# Reading the interface of a minibinder and a YHS domain protein

We begin with an 83-residue minibinder that lays two helices and their connecting loop against its target, a YHS domain protein from Alphaproteobacteria. Every structure we discuss, and every gain, loss or tie, is computed rather than measured.

The target sequence: MDARRMDMLLTRRVLIASGAAALLARPVMADEPRWYQNRAYAADGADVVAYFGLEPGANGVAGSDKFVTEWNGAKWRFSSAENQAAFEANPQKYAPAFGGYCAWAVSQGYTAHGDKDAWTVHQGRLYPNYNKSVRQRWLGDVPGNVSKGEANWPTVLGG

The starting binder: SIKAEIAYTRRAMNQYFDAWTRRMKEYVERKRRENREARGGGGPRQYVNPEDDPEMRKFNKQFEKMMDQFQKELQKLEKELQQ

A model of the two together, with the target as the first chain:
């Protein structure tokens, strides 16, 4: 079975198996997108893979328009072909928590810009913040702030 | 005492941060409501980034300046406490 036929079967099977539910129970459309995007790129244009090799407190690595992947309704860019390939192999491993919105804001029940240079990797998950001052407040209780954010996500997106 | 000054400064900094947080939340909620009304439920969803709004950029630049001033004051007081 060639890849085109497999895609047709998978797409048709998904629509038929959940098609009536999907058509009748249209997805609840949030007021805001699943992924925070700035200047057309998710994660403030950062290479989300790179964070997992950076020291805490380092600035993020800007992606390049040379290495772009479309995934889950957003455009993602990377600083190397290697990082692009790593993301494509397992995007959920590298995609930021809470859509890439400021995790502090989500913990407080609203959405805000997630800055490329204000971030924490905690228990294998990337958490952006609005800026470095907000990151300092975030660091005061990371487990508690994560728990609050999880309670608010994804309903915080509205709708 | 120096310890009392540190505690006061941290409290003031936290109160300022909390006020900034409330103002940001109010802004985002207002813009979300305005966008919902403008699209009549039919237009594309969008996030309104406060950094694209000149009034909010000015407000946030002042926030960063104030947070920096609080941190510098705390650093000075903590150094004095060590002496």
């Amino acid at each position: 079975m060639d890849a085109r036929r497999m895609d047709m079967l998978l797409t048709r099977r998904v629509l038929i198996a959940s098609g009536a539910a999907a058509l009748l129970a249209r997805p609840v459309m949030a007021d805001e997108p699943r992924w925070y995007q700035n200047r057309a790129y998710a994660a403030d244009g950062a290479d989300v893979v790179a964070y997992f090799g950076l020291e805490p407190g380092a600035n993020g690595v800007a992606g390049s328009d040379k290495f772009v992947t479309e995934w889950n309704g957003a455009k993602w860019r990377f600083s190397s072909a290697e990082n692009q390939a790593a993301f494509e192999a397992n995007p959920q491993k590298y995609a930021p928590a809470f859509g890439g919105y400021c995790a502090w804001a989500v913990s407080q029940g609203y959405t805000a810009h997630g800055d490329k240079d204000a971030w924490t990797v905690h228990q294998g998950r990337l958490y952006p913040n609005y800026n470095k001052s907000v990151r300092q407040r975030w660091l005061g209780d990371v487990p508690g702030n994560v728990s609050k954010g999880e309670a608010n996500w994804p309903t915080v997106l509205g709708g | 005492s120096i310890k009392a000054e540190i505690a006061y400064t941290r409290r003031a900094m936290n109160q300022y941060f909390d006020a900034w947080t409330r103002r940001m939340k109010e802004y985002v909620e207002r813009k979300r409501r305005e966008n919902r009304e403008a699209r009549g439920g039919g237009g594309p969803r969008q996030y309104v980034n406060p950094e694209d709004d000149p009034e909010m950029r000015k407000f946030n630049k002042q926030f960063e300046k104030m947070m920096d001033q609080f941190q510098k004051e705390l650093q000075k007081l903590e150094k004095e406490l060590q002496q």

On the binder's first helix, Phe17 rests against the target's Trp104, Val134 and Arg137. The middle of that helix runs past target Tyr110, and arginines at its far end pair with target Asp31 and Glu32. The loop then sets binder Tyr47 against target Tyr36 and Tyr101, while the second helix meets target Tyr130 and Ser133.

Each mutant is made from the best design so far, which we call the parent sequence, and is compared with it.

## 1. Y8R and P45 in place of Arg45

The Y8R/R45P mutant's predicted grip on the target is tighter than before. Binder position 8 makes no lasting contact either way. In the loop, Arg45 lies along target Met29, Ala30 and Asp31, hydrogen bonding to the Ala30 backbone, whereas Pro45 rests on target Glu32 and Pro33. Proline restricts the backbone and may steady the loop, although we cannot divide the credit between the substitutions. Both carry forward.

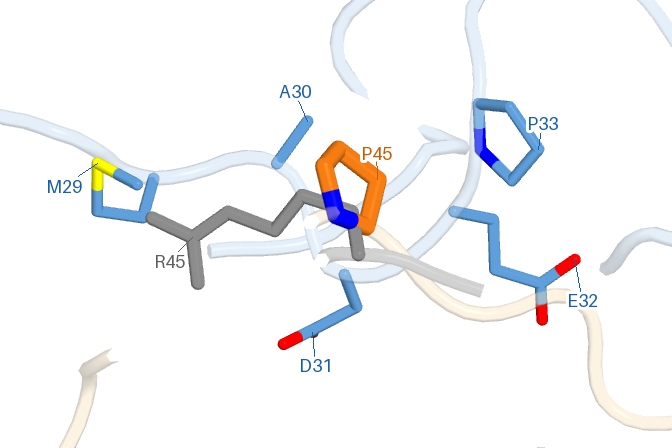
R45P, with the old side chain in gray, the new one in orange, and target Met29 through Pro33 in blue. Here and below, any dashes link polar atoms that lie close in one sampled model; a bond that most other predictions lack is treated as absent in the text.

## 2. T21F and P45Y

With T21F and P45Y, the modelled association seems to deteriorate sharply. Binder Thr21 hydrogen bonds to target Trp104, which phenylalanine can touch but cannot bond with in the same way. Tyr45 keeps proline's neighbors. The binder shifts, and its Lys25 loses a hydrogen bond to the target's Gln108 backbone. A bulky ring may be displacing the helix, though losing the proline could also matter. We keep the parent sequence.

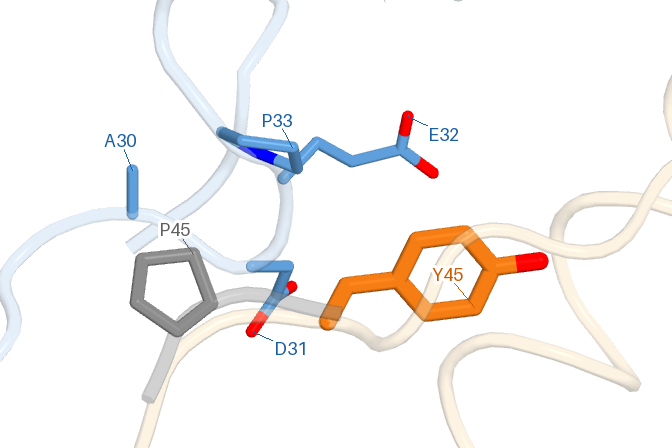
P45Y beside target Ala30, Asp31, Glu32 and Pro33.

## 3. Q46N

From what the model says, Q46N likely diminishes binding. Both residues make the same backbone hydrogen bond with target Asp31. Nearby, binder Tyr47 gains contact with target Glu32 and loses packing against His113, but such small rearrangements offer no clear explanation. Gln46 stays.

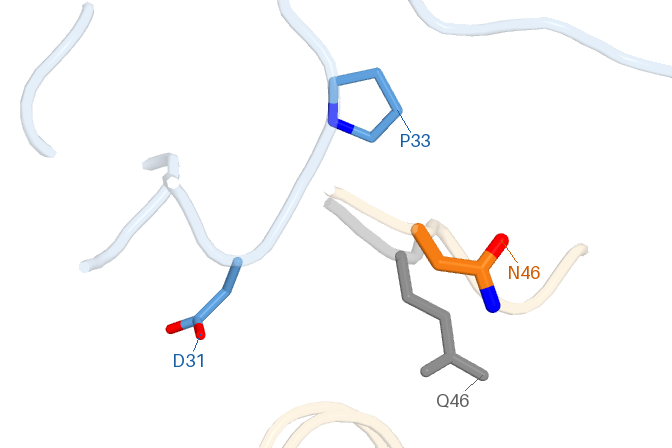
Q46N with target Asp31 and Pro33.

## 4. F17Y

The F17Y mutant's grip is predicted to be far looser. Binder Phe17 nestles against target Trp104, Val134 and Arg137, and tyrosine keeps only the arginine. The added hydroxyl is presumably hard to accommodate on this largely nonpolar patch. A new hydrogen bond from binder Asn14 to target Arg137 does not appear to compensate, so we retain phenylalanine.

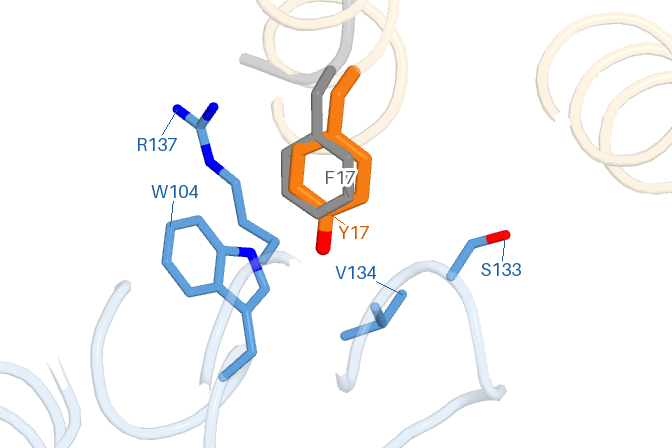
F17Y with target Trp104, Ser133, Val134 and Arg137.

## 5. F17D

With F17D, the computed association seems to deteriorate greatly. Aspartate forms a salt bridge with target Arg137, but gives up the ring's contacts with Trp104 and Val134. Notice that tyrosine loses those same partners. Covering that hydrophobic surface apparently matters more than pairing with the neighboring charge, and the parent sequence stands.

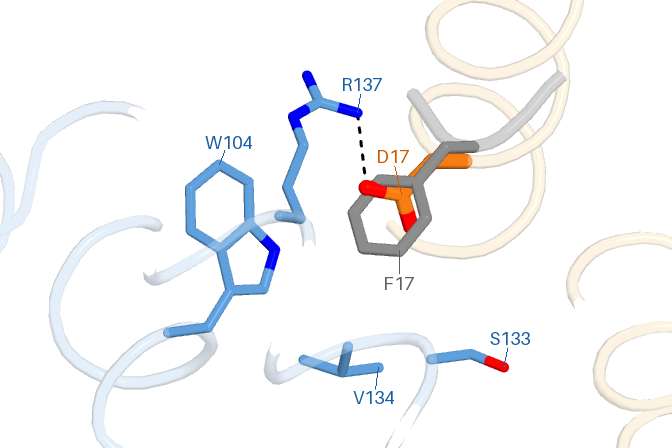
F17D with target Trp104, Ser133, Val134 and Arg137.

## 6. E29L

According to the model, E29L likely enhances binding. Glutamate and leucine both merely graze target Gly109, so direct contact explains little. Next door, binder Val28 regains the contact with target Tyr110 that it has in the starting design, while binder Tyr47 loses packing against target His113. Leucine favors helices and may help seat this stretch. E29L joins the parent sequence.

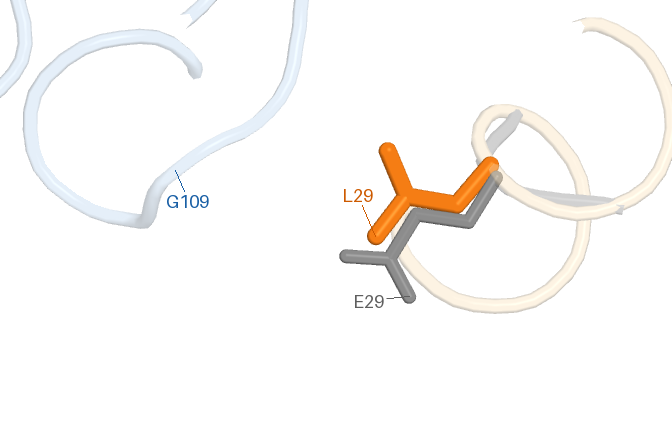
E29L near target Gly109.

## 7. F17D and P45A

The F17D/P45A mutant's expected grip is much looser than before. Binder Asp17 again trades target Trp104 and Val134 for a salt bridge to Arg137, while Ala45 preserves the loop's contacts with target Glu32 and Pro33. Since F17D alone produces a large predicted loss, we learn little about alanine. Neither substitution is kept.

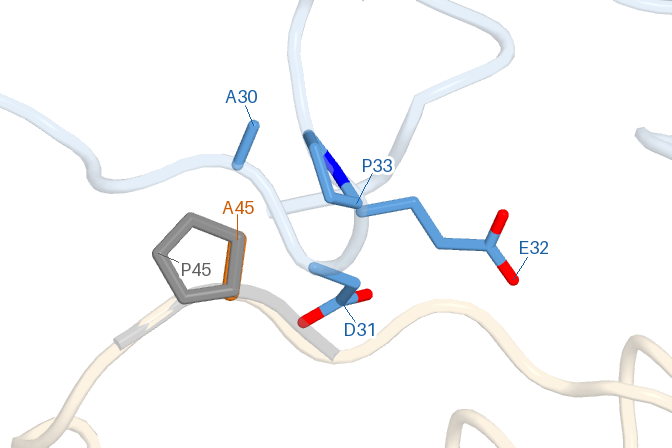
P45A beside target Ala30, Asp31, Glu32 and Pro33.

## 8. V28L and F63Y

With V28L and F63Y, the predicted association seems to weaken. Binder Leu28 reaches target Ala112 as well as Tyr110, and binder Tyr63 adds a hydrogen bond to target Ser133. However, the binder's Thr21 loses its bond to target Trp104, and its Met24 leaves target Tyr110. The larger side chains may gain local contacts at the expense of the first helix's fit, though we cannot say which is responsible. We set both aside.

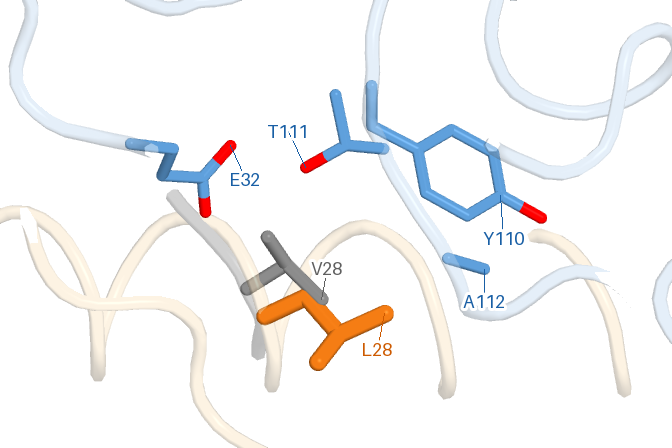
V28L with target Glu32, Tyr110, Thr111 and Ala112.

## 9. K25N and P45K

From what the model says, K25N with P45K likely diminishes binding severely. Binder Asn25 keeps the hydrogen bond to the target's Gln108 backbone but loses touch with Gly109. Lys45 contacts target Asp31 in place of Glu32 and Pro33, and the backbone bond between binder Gln46 and target Asp31 disappears. A disturbed loop is a plausible cause, although neither substitution is tested alone. The parent sequence is unchanged.

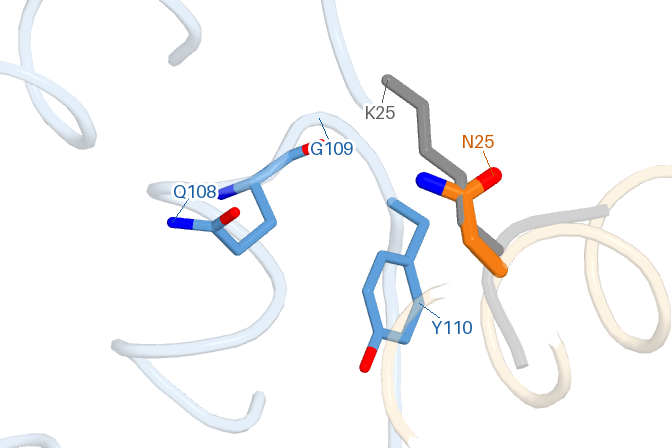
K25N with target Gln108, Gly109 and Tyr110.

## 10. R32I

The R32I mutant's modelled grip is hardly tighter or looser than before. Binder Arg32 forms a salt bridge with target Glu32 and hydrogen bonds to Thr111 and the Val156 backbone. Isoleucine gives these up and simply leans on target Asp31 and Glu32. Perhaps those polar bonds barely repay the cost of taking a flexible, charged side chain out of water. We stay with arginine.

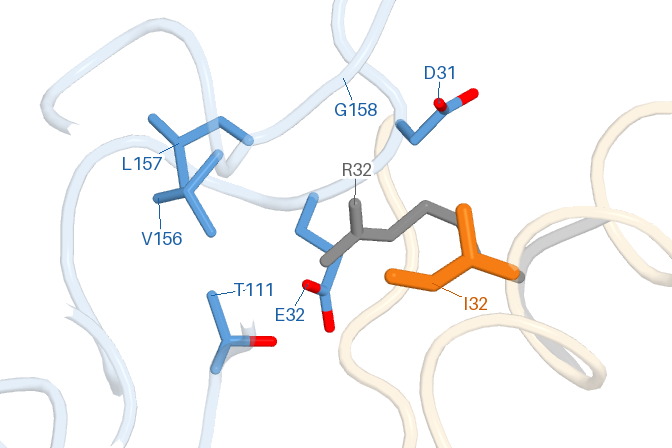
R32I among target Asp31, Glu32, Thr111 and Val156 through Gly158.

## 11. F17D and Y47L

With F17D and Y47L, the computed association seems to deteriorate. Binder Asp17 once more lacks contact with target Trp104 and Val134. Leu47 retains target Pro33, Tyr36 and Tyr101, but loses Ala112 and the hydrogen bond to the His113 backbone. The decline is milder than in the other F17D mutants, for reasons the contacts leave unclear, so we cannot conclude that leucine does harm. Neither substitution goes forward.

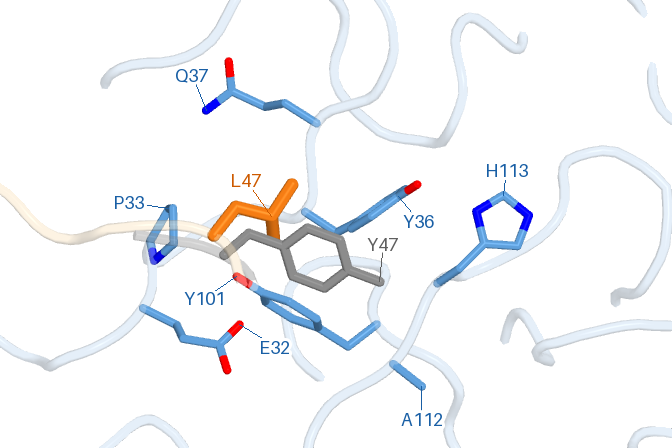
Y47L with target residues including Pro33, Tyr36, Tyr101, Ala112 and His113.

## 12. K25I

The model suggests that K25I likely has little effect on binding. Isoleucine stays against target Tyr110 while giving up lysine's contact with Gly109 and its hydrogen bond to the Gln108 backbone. Binder Glu51 also loses its bond to target Tyr130. Those bonds appear dispensable in this setting, but with no gain, Lys25 remains.

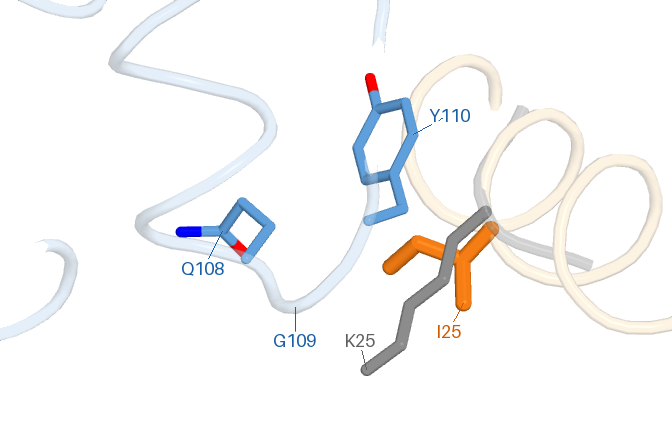
K25I with target Gln108, Gly109 and Tyr110.

## 13. T21D and Q46R

The T21D/Q46R mutant's predicted grip is about as tight as before. Binder Asp21 preserves the hydrogen bond to target Trp104 and adds one to Tyr110, while losing packing against Trp104 and Gln108. Arg46 maintains the backbone bond to target Asp31. Keeping these bonds may explain the tie, although opposing effects could also cancel. We continue with the same parent sequence.

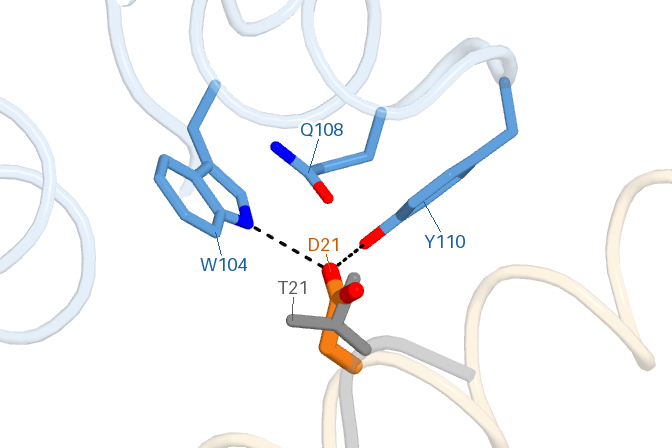
T21D with target Trp104, Gln108 and Tyr110.

## 14. E80Q

With E80Q, the modelled association seems to hold. This position lies near the end of the binder's second helix, where neither side chain has a lasting target partner. Removing its charge presumably goes unnoticed at the interface, and we leave Glu80 in place.

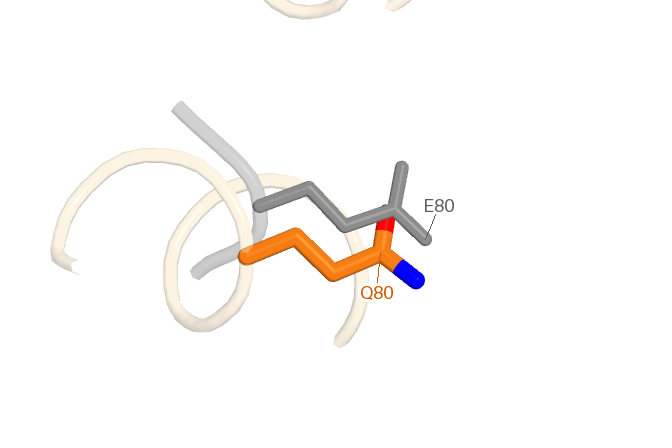
E80Q, with no target residue near enough to be drawn.

## 15. V48K and E64L

By the model's estimate, V48K with E64L likely diminishes binding. In the binder's loop, Val48 only brushes target Glu32, and lysine finds no steady partner. On the second helix, Glu64 hydrogen bonds to target Asn131 and Ser133, which leucine's side chain cannot do. Losing that polar match is a reasonable explanation, though position 48 may contribute. Both substitutions are dropped.

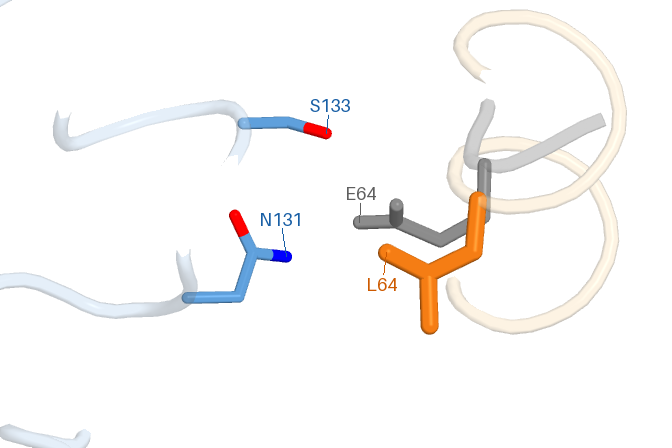
E64L with target Asn131 and Ser133.

## 16. K25L and V48F

The K25L/V48F mutant's computed grip is looser than before. Binder Leu25 keeps only target Tyr110, and Phe48 settles on nothing in the target. Since isoleucine at position 25 sheds the same contacts without apparent cost, suspicion falls on V48F, perhaps through the loop's shape. Still, leucine is shaped differently from isoleucine, and the contacts do not decide the matter. We adopt neither.

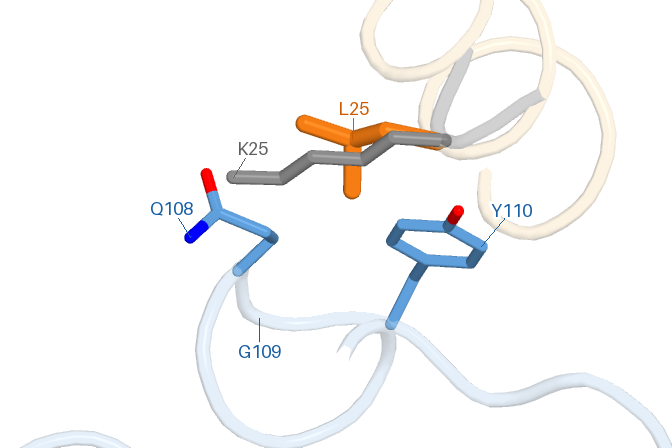
K25L with target Gln108, Gly109 and Tyr110.

## What this target wants from a binder

The best design in the series carries Y8R, E29L and R45P. It is predicted to bind far better than the start, and its interface is modelled with confidence.

Its sequence: SIKAEIARTRRAMNQYFDAWTRRMKEYVLRKRRENREARGGGGPPQYVNPEDDPEMRKFNKQFEKMMDQFQKELQKLEKELQQ

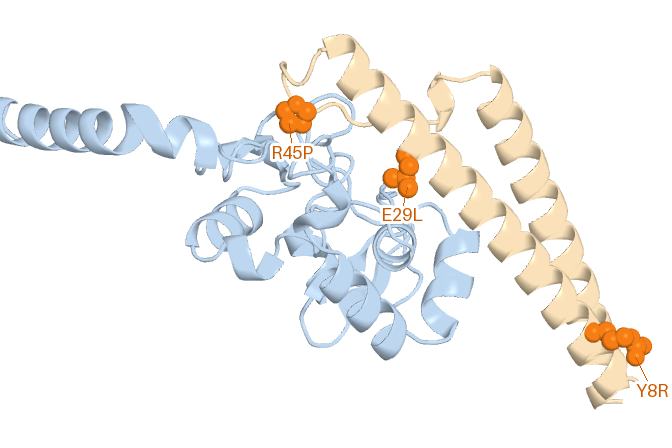
The final complex, with the target pale blue, the binder pale orange, and the side chains from Y8R, E29L and R45P as orange spheres.

Most clearly, the predictions favor phenylalanine at binder position 17, a nonpolar ring against target Trp104, Val134 and Arg137. Further along the helix, they suggest a small hydrogen-bonding residue at 21 for target Trp104, with binder Met24 and Val28 against target Tyr110. They prefer leucine to glutamate at binder position 29, while positions 25 and 32 each tolerate isoleucine.

In the binder's loop, the favored arrangement has Pro45 against target Glu32 and Pro33, the Gln46 backbone bonded to target Asp31, and Tyr47 against target Tyr36 and Tyr101. On the second helix, it keeps Glu64 as a polar partner for target Asn131 and Ser133. Remember that our evidence at binder positions 21, 28, 45, 47 and 64 comes from paired substitutions, and that Met24 is never varied.

The predictions argue against tyrosine or aspartate at binder position 17 and asparagine at 46, and more tentatively against a bulky ring at 21 or lysine or phenylalanine at 48. Above all, they favor preserving the first helix's close hydrophobic fit over adding a salt bridge or hydrogen bond at its expense.